# Designing a minibinder against a carrier domain

The target is a carrier domain-containing protein, and the sequence used here may cover just one domain of it.

Target sequence: MTASRPLPGDQAETEIRGWLIDRLSESLSRPRHEINPDMPFIECGLDSVAALSLFGDIEEKFGLYLEPAIAWEYHPTVTAMAAYLASEAGASA

Starting binder, 89 residues: SSEAKYAAASKLFMMLSEVMKIIREGGLSKSQVKKIRSEIISAVSENEGDPKEVARAIINGDPKFEGMNKLLSKSQLKKLKKIAKKYLN

The target's site is mostly helical. It combines hydrophobic residues (I42, V49, A51, L52, F55, P68, A69, W72) with acidic ones (E43, E59, E60, E73), and its loops add D47, Y65 and E67. The starting binder meets this surface with helices 1 and 2.

Each mutant is made from, and compared with, the best design so far, called the baseline. All structures and binding outcomes here are computed rather than measured.

## 1. K85R

With K85R, the predicted interaction is essentially undisturbed. This position lies in binder helix 5, where neither lysine nor arginine keeps a lasting contact with the target. The baseline retains K85.

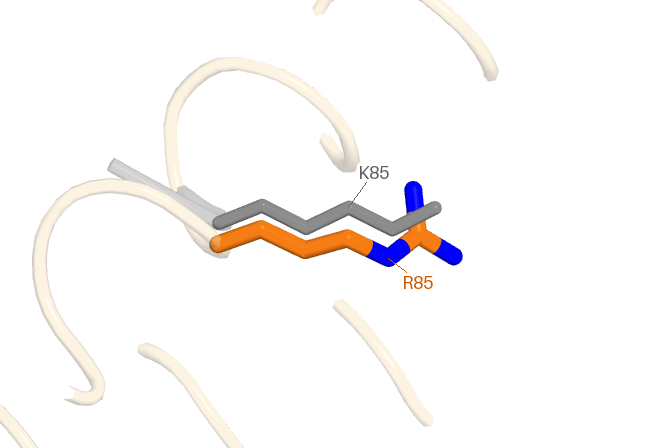
K85R is shown with the old side chain gray and the new one orange; target residues, blue in close-ups, are too distant to appear here. Dashes in these pictures mark polar contacts in a single prediction; the text follows the consensus of the predictions, so the two can differ.

## 2. Y6N and M14R

Once Y6N and M14R are introduced, the binder is predicted to bind more tightly. Both lie in helix 1. Y6 rests against target I42 and W72 and hydrogen-bonds to target E73, whereas the smaller N6 hydrogen-bonds to W72.

M14 only grazes target A69, but R14 forms a salt bridge with target E73. Giving that acid a positive partner plausibly helps, although the two edits cannot be credited separately. Both are carried forward.

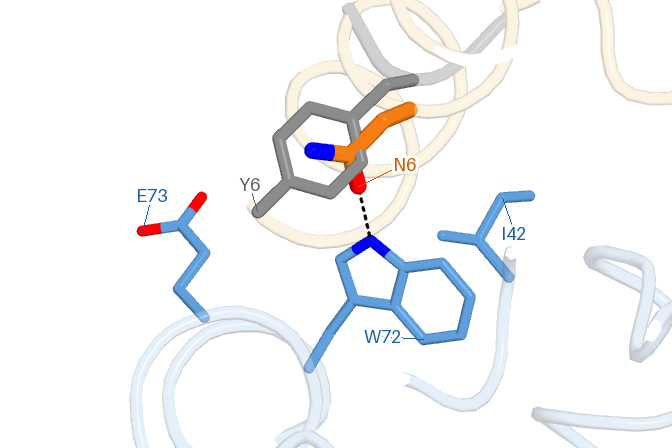
Y6N is shown with target I42, W72 and E73.

## 3. S2L

The S2L mutant's modelled interaction gains strength over the baseline. Near the start of helix 1, serine scarcely reaches target I42, while leucine lies against target I42 and E43. The larger nonpolar side chain probably buries more hydrophobic surface. L2 joins the baseline.

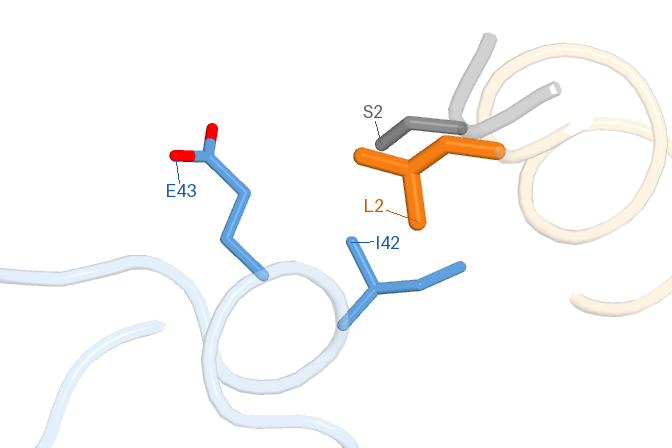
S2L is shown with target I42 and E43.

## 4. F13I and R14K

In terms of predicted binding, F13I with R14K is a large step backward. From helix 1, F13 nestles among target S48, A51, L52, F55, P68 and W72. Isoleucine reaches only L52, P68 and W72 of that pocket. K14, though still positive, loses the salt bridge to target E73.

The binder's N6 also loses its hydrogen bond to target W72. Either edit could be responsible, and neither is kept.

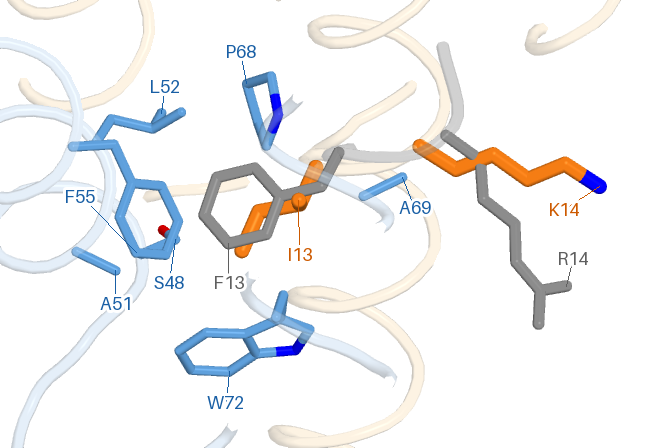
F13I and R14K are shown with target S48, A51, L52, F55, P68, A69 and W72.

## 5. R14D and G49P

Relative to the baseline, R14D and G49P make the predicted interaction much weaker. The mutant cannot be placed reliably on the target, so its contacts are unknown. Aspartate might repel target E73, which R14 attracts, and proline might constrain the binder loop where G49 skims target S48 and V49. Both edits are dropped.

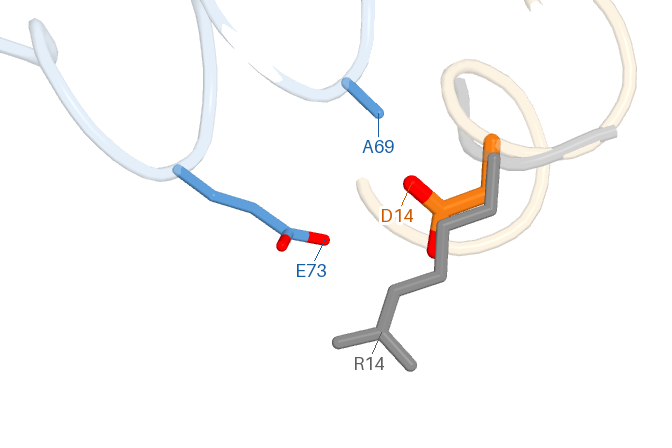
R14D is overlaid on the earlier design's pose, with target A69 and E73.

## 6. R14F and S17H

With R14F and S17H, predicted affinity falls sharply. Again the bound arrangement is uncertain. Phenylalanine cannot reproduce the salt bridge to target E73. In helix 1, the small S17 hydrogen-bonds to target E67 and the backbone of target A69, and histidine may be too bulky there. The baseline stands.

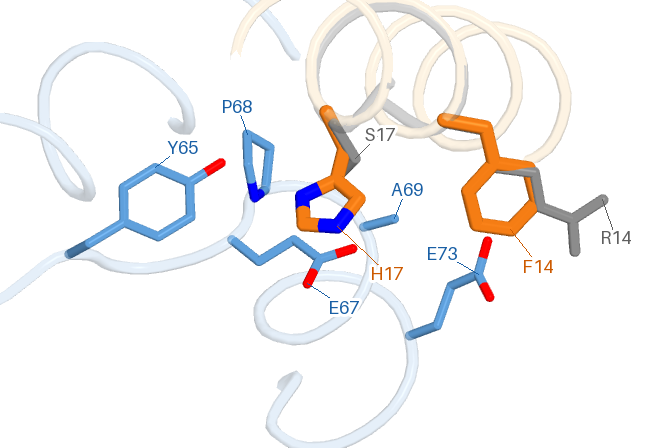
S17H and R14F are overlaid on the earlier design's pose, with target Y65, E67, P68, A69 and E73.

## 7. F13W and I41L

Due to F13W and I41L, the modelled interaction is severely undermined. In the baseline, both F13 and the helix 2 residue I41 touch target L52. A larger ring and a differently branched side chain may upset that fit despite remaining hydrophobic, but there is no dependable structure to show it. Neither edit is retained.

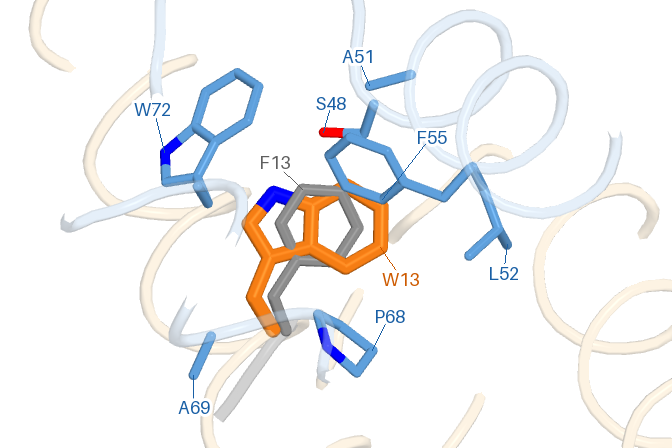
F13W is shown with target S48, A51, L52, F55, P68, A69 and W72.

## 8. F13A

Once F13A is made, the binder is expected to bind far more loosely. Of the pocket that the ring occupies, alanine reaches only target P68 and W72. The binder's L2 and N6 also lose their hold on target I42, and N6 its hydrogen bond to target W72.

This single edit isolates the importance of F13, which probably both fills the pocket and steadies helix 1. Phenylalanine stays.

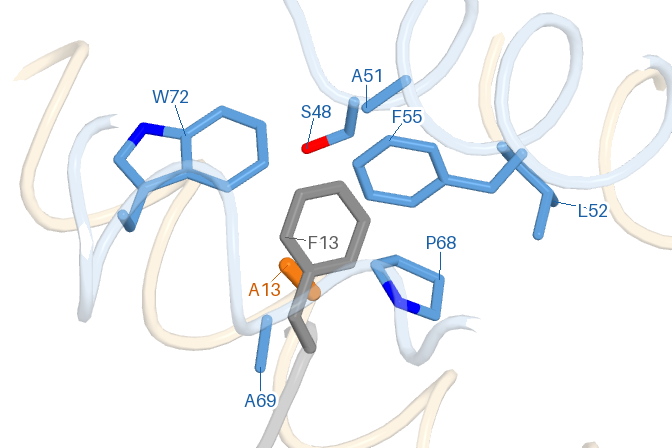
F13A is shown with target S48, A51, L52, F55, P68, A69 and W72.

## 9. N6L and S10H

With N6L and S10H, the computed interaction loses much of its strength against the baseline. L6 still touches target I42, but its side chain cannot hydrogen-bond to target W72. One turn along helix 1, H10 leans on target E73, which S10 only brushes. The lost bond or the added bulk could explain the result. Both edits are discarded.

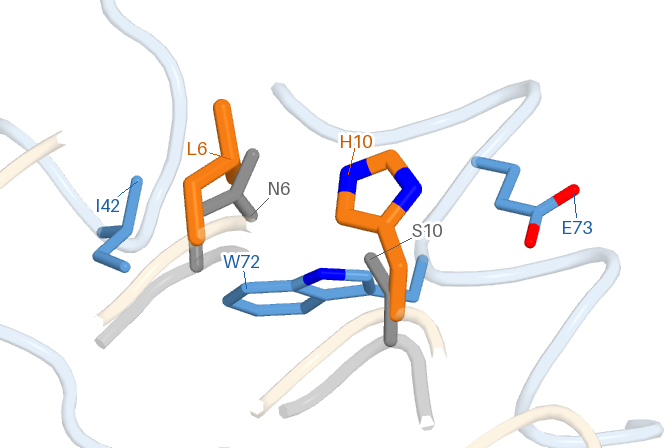
N6L and S10H are shown with target I42, W72 and E73.

## 10. F13Y and R37I

For predicted binding, F13Y with R37I is a step backward. Y13 keeps most of the phenylalanine's packing and adds hydrogen bonds to the target backbone at S48 and L52. In helix 2, R37 forms a salt bridge with target E59, while I37 finds no consistent partner.

The new bonds may not repay the lost bridge or the cost of burying a hydroxyl. The baseline is unchanged.

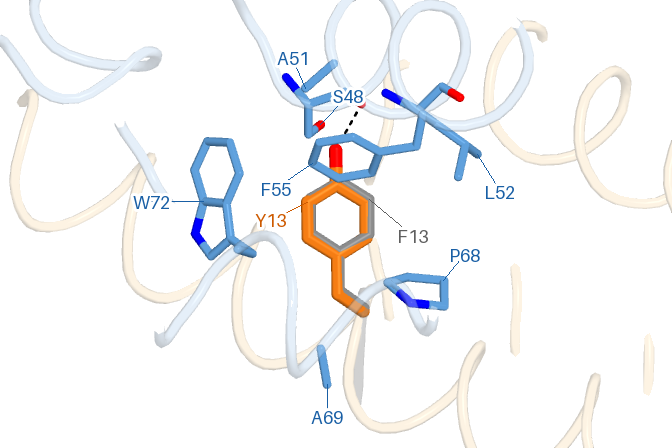
F13Y is shown with target S48, A51, L52, F55, P68, A69 and W72.

## 11. F13W and R14S

Relative to the baseline, F13W and R14S make the modelled interaction far weaker. W13 retains the pocket contacts and also touches target A69, but the short, neutral S14 gives up the salt bridge to target E73. That loss is the visible suspect, although tryptophan could also strain the pocket. Neither edit goes forward.

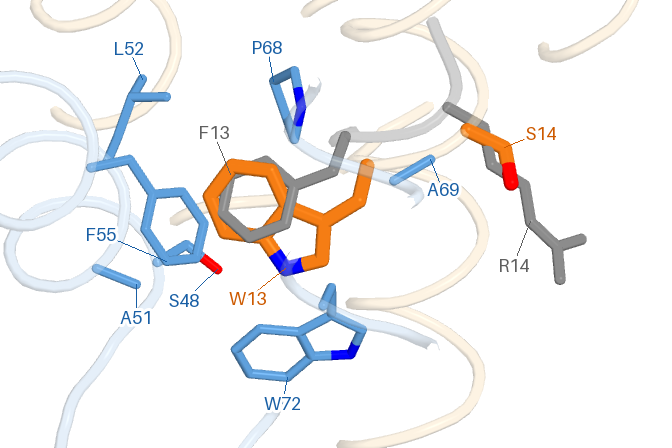
F13W and R14S are shown with target S48, A51, L52, F55, P68, A69 and W72.

## 12. S45A and G49E

With S45A and G49E, predicted affinity increases. Position 45 in helix 2 only grazes target V49, before and after. In the binder loop, glycine's faint contact gives way to a glutamate that lies along target D47, S48 and V49 and hydrogen-bonds to the backbone of the latter two. These bonds may outweigh repulsion from the acidic D47.

Elsewhere, binder R24 gains a salt bridge to target E59, and binder V44 meets target V49. Both edits enter the baseline.

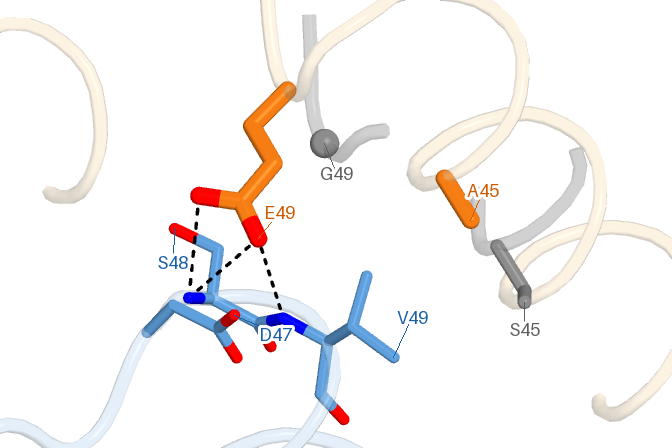
G49E and S45A are shown with target D47, S48 and V49.

## 13. S17N and I41G

Due to S17N and I41G, the predicted interaction is badly undermined. N17 preserves serine's contact with target E67 and its bond to the backbone of target A69. Glycine, however, removes the side chain that covers target L52 and may loosen helix 2. I41G is thus the likelier cause, though it is not tested alone. Both are rejected.

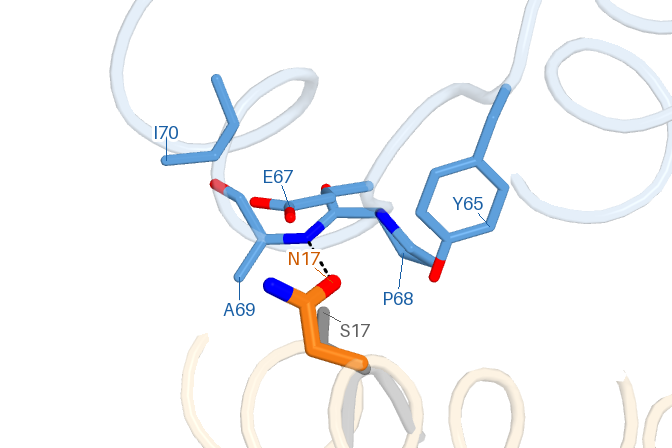
S17N is shown with target Y65, E67, P68, A69 and I70.

## 14. K34R

Once K34R is introduced, the binder is predicted to bind about as before. Both side chains form a salt bridge from helix 2 to target E60, suggesting that either positive group serves here. The baseline keeps K34.

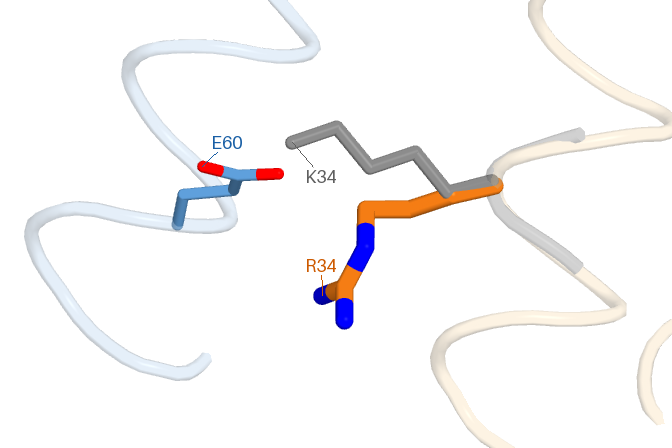
K34R is shown with target E60.

## 15. A9T and V44F

With A9T and V44F, the modelled interaction loses strength against the baseline. In helix 1, T9 keeps alanine's contact with target W72 and adds target S48. In helix 2, V44 touches target V49 and L52, but F44 holds only L52. Binder E49 also loses its bond to the backbone of target V49.

The larger side chains may shift an already close fit. Neither is kept.

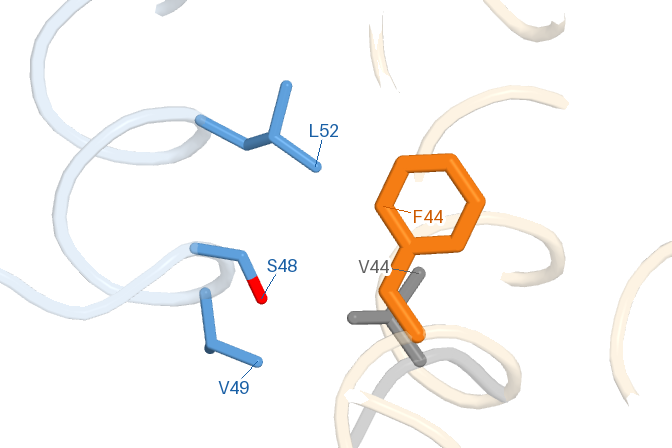
V44F is shown with target S48, V49 and L52.

## 16. S10V and R37Y

In terms of predicted binding, S10V with R37Y is an improvement. V10 settles against target E73, which serine hardly reaches. Y37 gives up arginine's salt bridge to target E59, keeps its hydrogen bond to the backbone of target L52, and lies over target L52 and G56. Binder K21 also gains a salt bridge to target E67.

Glycine leaves an open patch on a helix, which may suit a flat ring, but either edit could supply the gain. Both are carried forward.

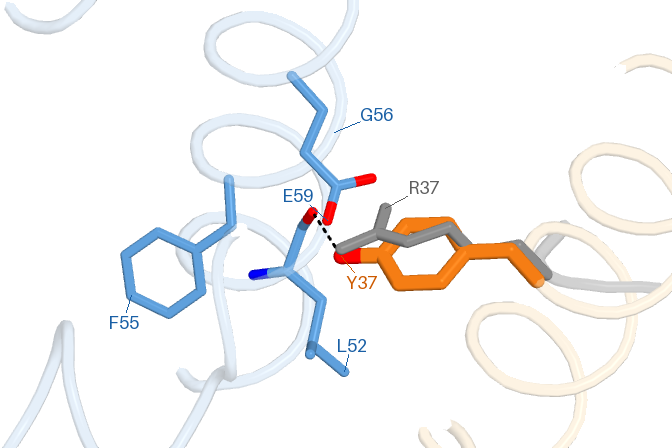
R37Y is shown with target L52, F55, G56 and E59.

## 17. F13Y and V44I

Relative to the baseline, F13Y and V44I make the computed interaction much weaker. Y13 gains a hydrogen bond to target S48 but loses contact with target A51. I44, although larger than valine, only skims target V49 and L52. Poorer shape matching at either position may be responsible. The baseline stays.

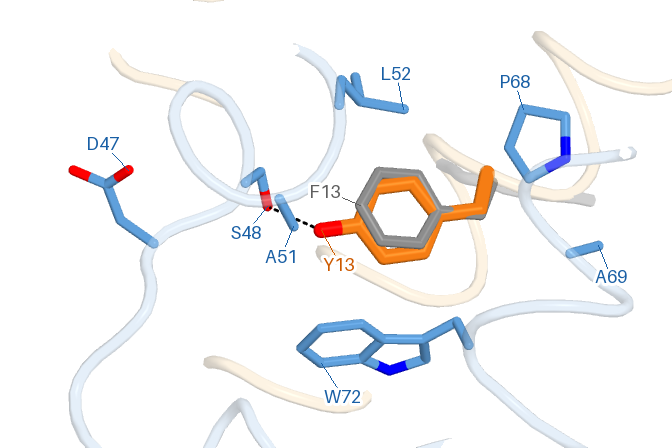
F13Y is shown with target D47, S48, A51, L52, P68, A69 and W72.

## 18. E49N

The E49N mutant's predicted affinity is roughly maintained. Asparagine keeps the hydrogen bonds to the target backbone at S48 and V49. It removes the negative charge near target D47 but also packs less extensively, and these effects may cancel. E49 is retained.

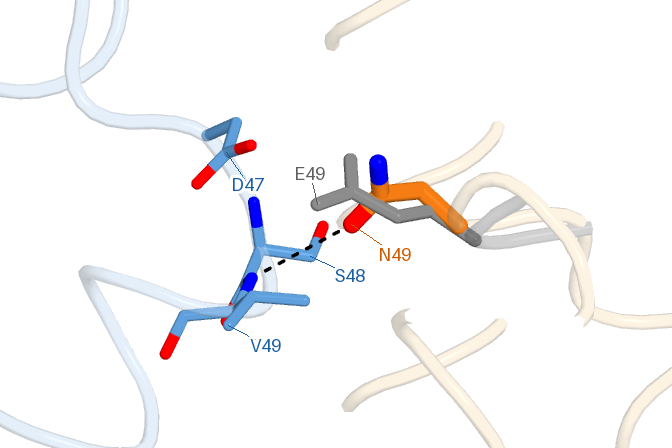
E49N is shown with target D47, S48 and V49.

## What this target wants from a binder

The best design is mutant 16, which carries S2L, Y6N, S10V, M14R, R37Y, S45A and G49E. It is predicted to bind far better than the start, with a confidently modelled interface.

Final sequence: SLEAKNAAAVKLFRMLSEVMKIIREGGLSKSQVKKIYSEIISAVAENEEDPKEVARAIINGDPKFEGMNKLLSKSQLKKLKKIAKKYLN

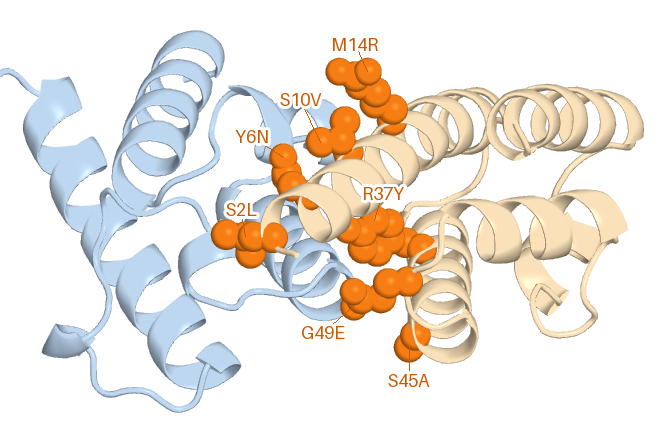
The final complex is shown with the target pale blue, the binder pale orange and the side chains that differ from the start as orange spheres.

The predictions favor phenylalanine at binder position 13, seated in the target's hydrophobic pocket. Around it, binder L16, I41 and V44 provide aliphatic packing against target L52, Y37 adds an aromatic surface, and the small A9 fits against target W72. Binder L2 extends the nonpolar contact to target I42, while V10 rests on target E73.

Among polar contacts, the favored designs pair binder R14 with target E73, binder N6 with target W72, and binder S17 with the backbone of target A69. Binder position 34 accepts lysine or arginine opposite target E60. Binder position 49 accepts glutamate or asparagine, both bonding to the target backbone at S48 and V49.

The predictions argue most directly against shrinking binder F13 to alanine, and every other mutant replacing F13 or R14 also fares worse. Those others involve paired edits, as do the warnings against leucine at binder position 6, glycine at 41 and larger side chains at 44, so these cautions are less certain.